# Side-chain swaps in a nanobody against a Mesonia META domain protein

The target is a META domain-containing protein from Mesonia.

Target sequence: MKNIGLVLIVMVFSVFGCKSPKEAVAELQSGKYDIVSINGEEIDDKAQVDINFNTEASRVTGSAGCNKYTASYTVENGMLEVKQAAVTKMSCMFMSIETQFLKAMSQVKSYKYKEDMILLLDENKNVILKGKK

Starting nanobody, numbered sequentially along its chain: QVQLQESGGGLVQPGGSLRLSCAASGSTISDFSVGWYRQDPGKGRELVALINSDGDTDYAGSVKGRFTISRDNAKNTVYLEMSSLKPEDTAVYYCNAAGFSPGGEFLDFWGQGTQVTVSS

All structures and outcomes here are computed rather than measured, with each change in binding reflecting how a structure prediction model judges that variant's interface.

## CDR2 beside target K83 and Q84

What does D54→E, in the binder's CDR2, do to affinity for the target?

Prediction: It raises affinity greatly, and this design becomes the current lead. D54 only grazes target Q84, and glutamate, which carries the same charge one carbon farther out, makes no lasting target contact. The contacts do not explain the gain.

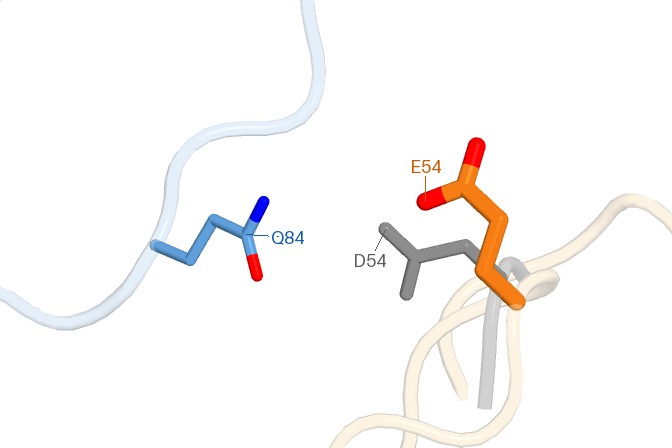
D54→E beside target Q84, with the old side chain in gray, the new one in orange and the target in blue. The close-ups each come from a single predicted structure, whose polar contacts are dashed; the text counts only contacts that most of the models share.

Does D58→Q, also in CDR2, favour or disfavour binding?

Prediction: It does neither, so the current lead keeps D58. The aspartate rests against target K83 and forms a salt bridge with it. Neutral glutamine stays against K83 but trades the salt bridge for a hydrogen bond to the backbone of target Q84, which may be a roughly even exchange.

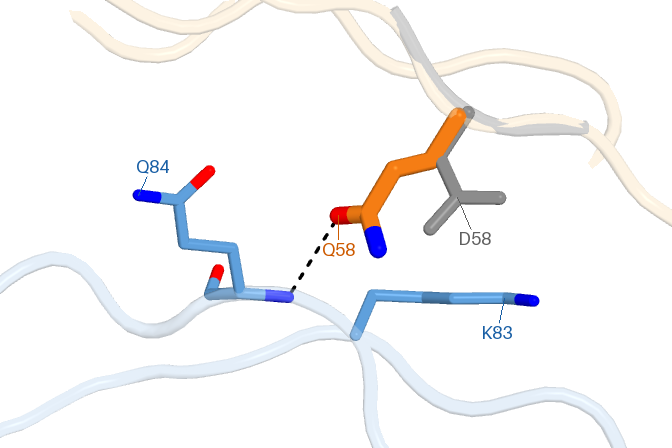
D58→Q with target K83 and Q84.

## CDR3 and target R59

Is N96→R, in the binder's CDR3, expected to strengthen, weaken or preserve binding?

Prediction: It weakens binding severely and is dropped. N96 lightly touches target R59 in the current lead, whereas the arginine design cannot be placed reliably on the target. A long, positive side chain next to another arginine plausibly brings both crowding and repulsion.

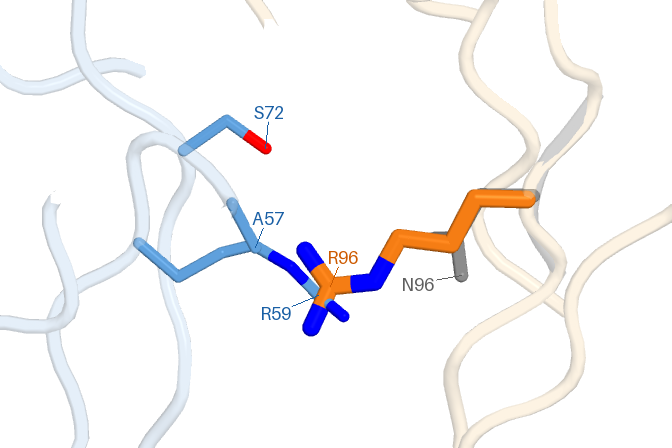
N96→R laid onto the earlier design's pose, with target A57, R59 and S72.

Does the CDR3 swap D108→N disrupt the binder's association with the target?

Prediction: Yes, severely, so D108 stays. The aspartate forms a salt bridge with target R59, and with asparagine the model finds no dependable bound arrangement. Because the two side chains are nearly the same size, the negative charge is probably what matters.

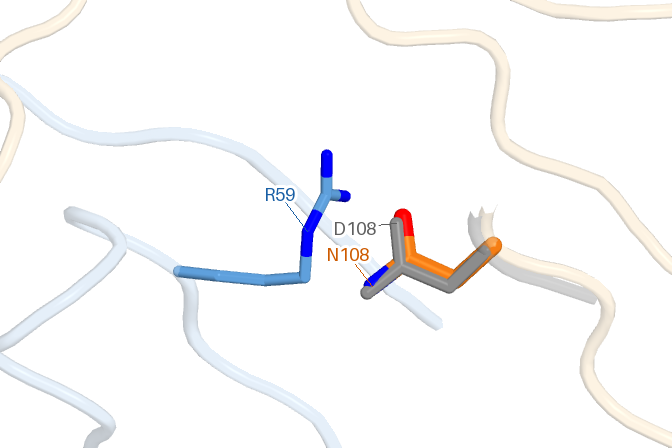
D108→N with target R59.

## CDR1 and CDR3 along the target's loop and strands

How does S33→W, in the binder's CDR1, rate for affinity: enhancing, neutral or detrimental?

Prediction: Enhancing, and the swap joins D54→E in the current lead. Serine makes no persistent target contact, while tryptophan lies against Q84, A85 and A86 in a target loop. Its broad ring probably suits the surface offered by two small alanines and the neighbouring glutamine.

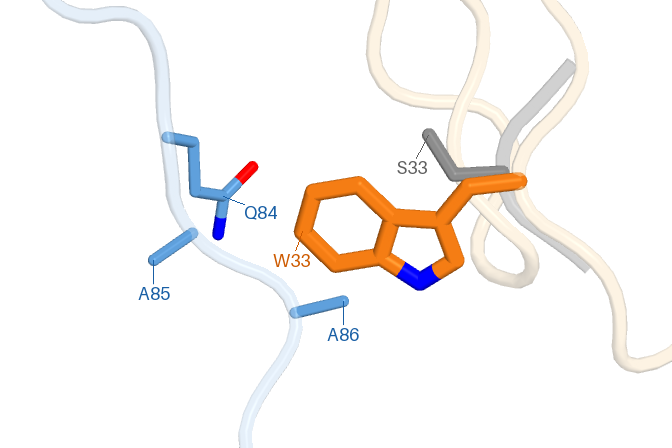
S33→W with target Q84, A85 and A86.

What happens to affinity with F106→L in CDR3?

Prediction: Affinity holds steady, and the current lead keeps F106. Leucine sits against target T70 as phenylalanine does, and binder Y37 gains a contact with target R59. A smaller nonpolar side chain seems sufficient on this strand.

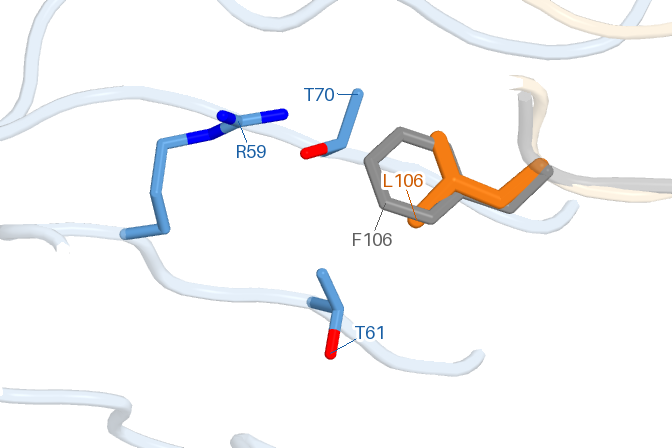
F106→L with target R59, T61 and T70.

Is binding favoured or disfavoured by the neighbouring CDR3 swap E105→D?

Prediction: Neither, and the swap is not kept. Neither acid holds a contact with the target, so shortening the side chain while retaining its charge appears to change little.

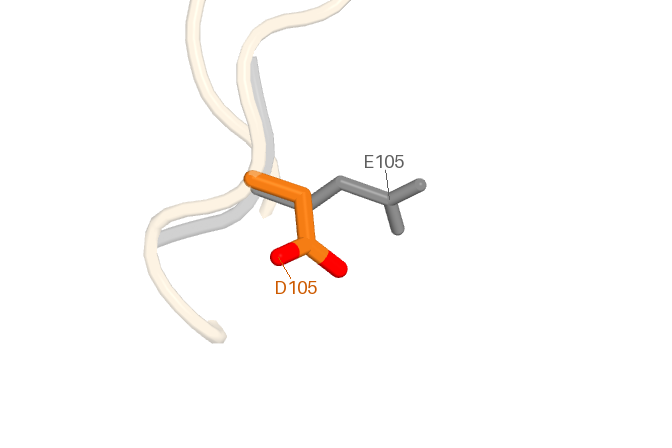
E105→D, with no target residue near enough to draw.

Would F106→Q in CDR3 strengthen, weaken or preserve binding?

Prediction: It preserves binding, by this estimate, and the current lead stands. Phenylalanine rests on target T70, whereas glutamine only brushes T61 and T70. The backbone hydrogen bond from binder G104 to target K68 also disappears. Neither that bond nor snug nonpolar packing at position 106 seems essential.

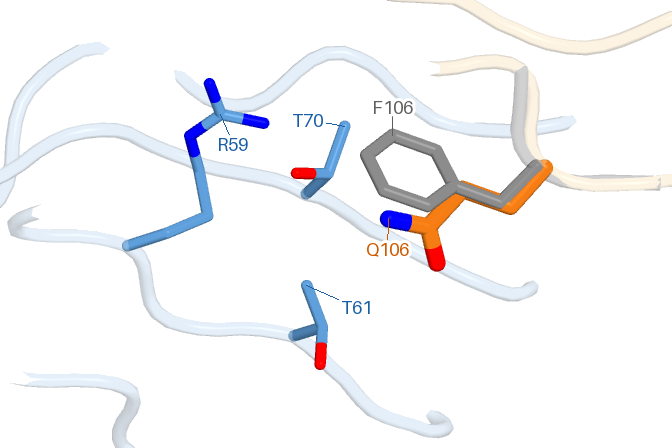
F106→Q with target R59, T61 and T70.

Does W33→Y in CDR1 disrupt association with the target?

Prediction: Yes, severely, and W33 is retained. Tryptophan covers target Q84, A85 and A86, but the tyrosine design has no trustworthy placement. An aromatic ring alone is apparently not enough. Lost packing cannot be the whole explanation, since earlier designs dock with just serine here.

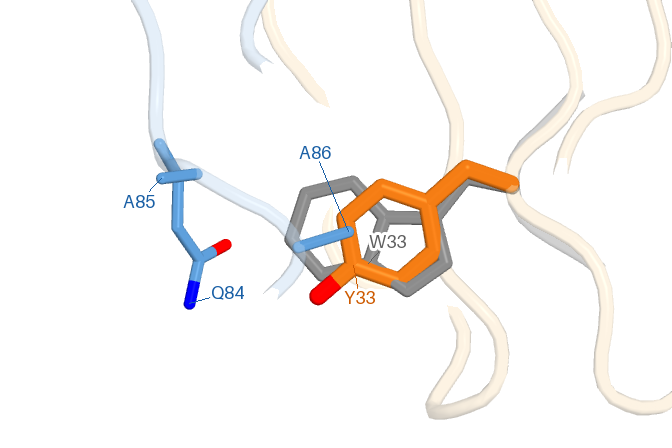
W33→Y laid onto the earlier design's pose, with target Q84, A85 and A86.

Is the effect of V34→M, in CDR1, on affinity enhancing, neutral or detrimental?

Prediction: Enhancing, so the current lead now carries S33→W/V34→M/D54→E. Neither valine nor methionine keeps contact with the target, leaving the gain unexplained by contacts. The longer side chain might adjust the nanobody's own packing and the position of neighbouring W33.

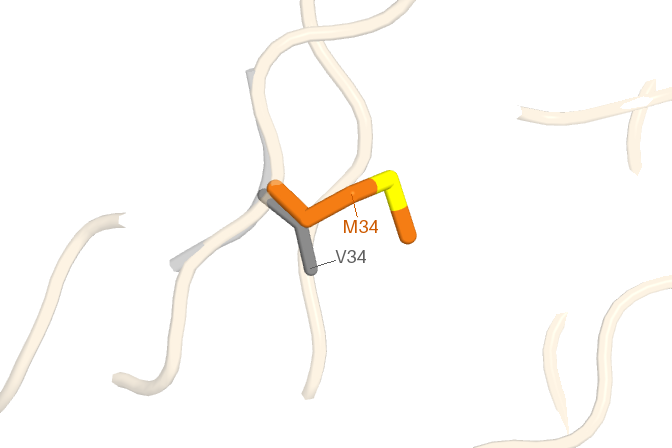
V34→M, with no target residue near enough to draw.

With M34 in place, what does the CDR3 swap F106→L do to affinity?

Prediction: Nothing meaningful, and F106 stays. Phenylalanine now lies against both T61 and T70 of the target. Leucine keeps only T70, while binder F100 picks up target V87. Again, the ring at position 106 appears dispensable.

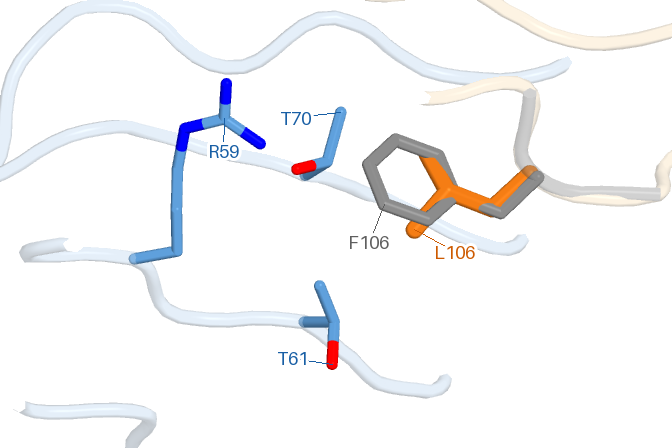
F106→L in the M34 design, with target R59, T61 and T70.

Does F106→G, at the same binder position, favour or disfavour binding?

Prediction: It strongly disfavours binding and is dropped. Glycine loses the contacts with target T61 and T70, although binder F100 again gains V87. Since glutamine is tolerated with only a light touch, the cost may come from removing the side chain altogether or from making CDR3 too flexible.

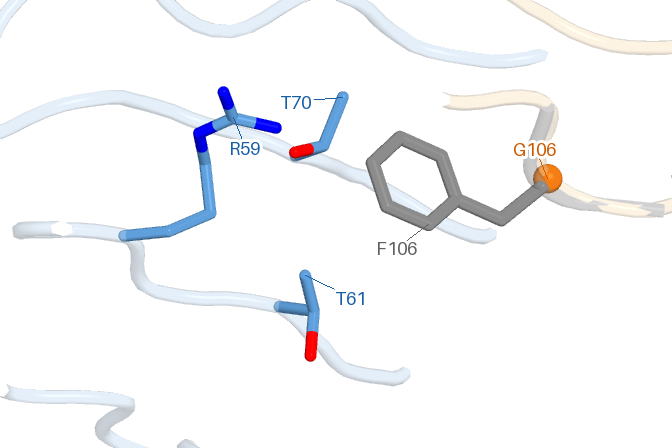
F106→G with target R59, T61 and T70.

Is the CDR1 swap W33→S likely to strengthen, weaken or preserve binding?

Prediction: It weakens binding, and the current lead keeps W33. Returning to serine gives up the packing against target Q84, A85 and A86 and leaves no stable contact at this position. Tryptophan therefore appears to contribute with M34 present as well.

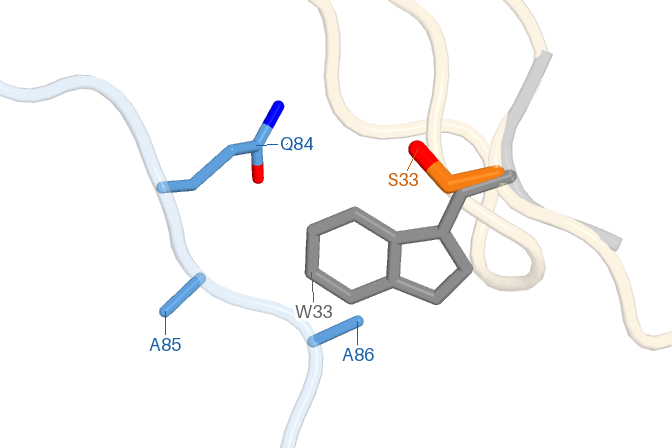
W33→S with target Q84, A85 and A86.

## CDR3 around target K68

Does E105→D in CDR3 disrupt association now that the binder carries M34?

Prediction: No, association is unaffected, and E105 stays. Glutamate has no regular partner on the target, and aspartate only skims target K68. The charges are complementary, but so faint a contact probably adds little.

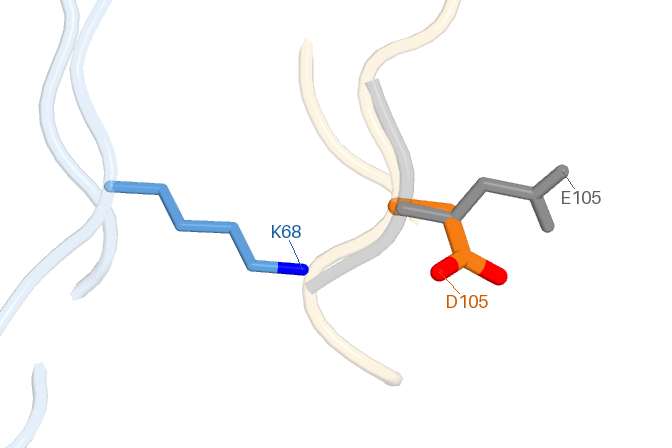
E105→D with target K68.

How would you classify the effect of the CDR3 swap S101→D on affinity: enhancing, neutral or detrimental?

Prediction: Neutral, leaving the current lead unchanged. Neither serine nor aspartate engages the target steadily. Binder E105 does gain a salt bridge with target K68, perhaps with little net benefit because pairing the charges costs them some of their hydration.

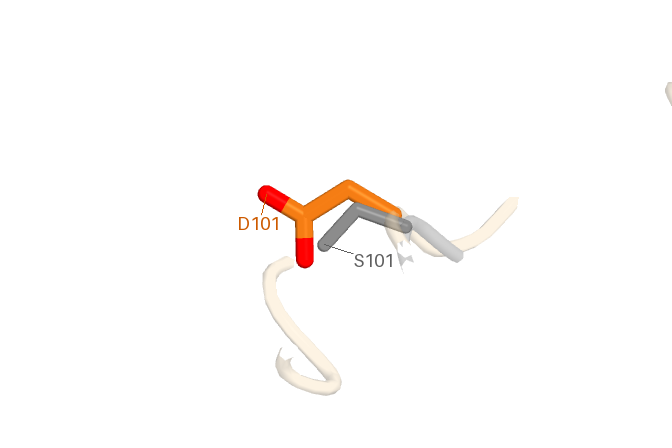
S101→D, with no target residue near enough to draw.

## The whole interface

The best design is S33→W/V34→M/D54→E. It has a confidently modelled interface and is predicted to bind far better than the starting nanobody.

Final sequence: QVQLQESGGGLVQPGGSLRLSCAASGSTISDFWMGWYRQDPGKGRELVALINSEGDTDYAGSVKGRFTISRDNAKNTVYLEMSSLKPEDTAVYYCNAAGFSPGGEFLDFWGQGTQVTVSS

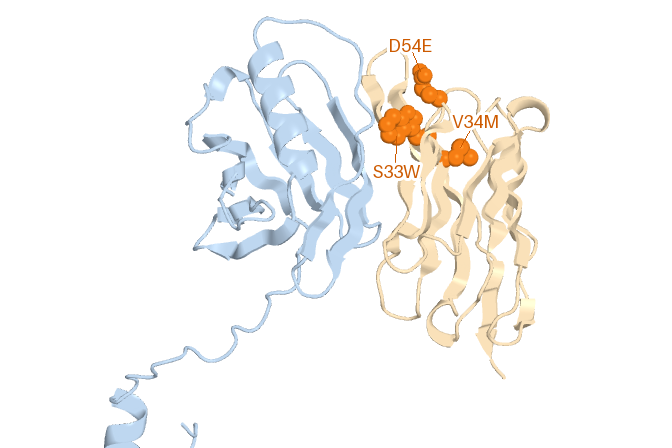
The final complex, with the target in pale blue, the binder in pale orange and the side chains of S33→W/V34→M/D54→E as orange spheres.

Several modelled contacts come from binder positions that no swap tests. F100 lies against target K68, Y69, T70, A86 and T88. L47 and L50 both meet target S72 and K83, and W110 meets target A57. Y37 and N52 hydrogen-bond to target S72 and Q84 respectively, the backbone of R45 bonds to target E56 and S58, and that of Y59 bonds to target K83.

Among the tested binder positions, the predictions favour tryptophan at 33 to cover the target's Q84–A86 loop, and a negative charge at 108 with a compact, neutral asparagine at 96 to meet target R59. They also favour E54 and M34, although neither holds a target contact. Position 106 appears to need a side chain, with phenylalanine, leucine and glutamine all serving. Position 58 accepts aspartate or glutamine against target K83, while aspartate at 101 or 105 offers no advantage. The predictions favour avoiding arginine at 96, asparagine at 108, glycine at 106, and tyrosine or serine at 33.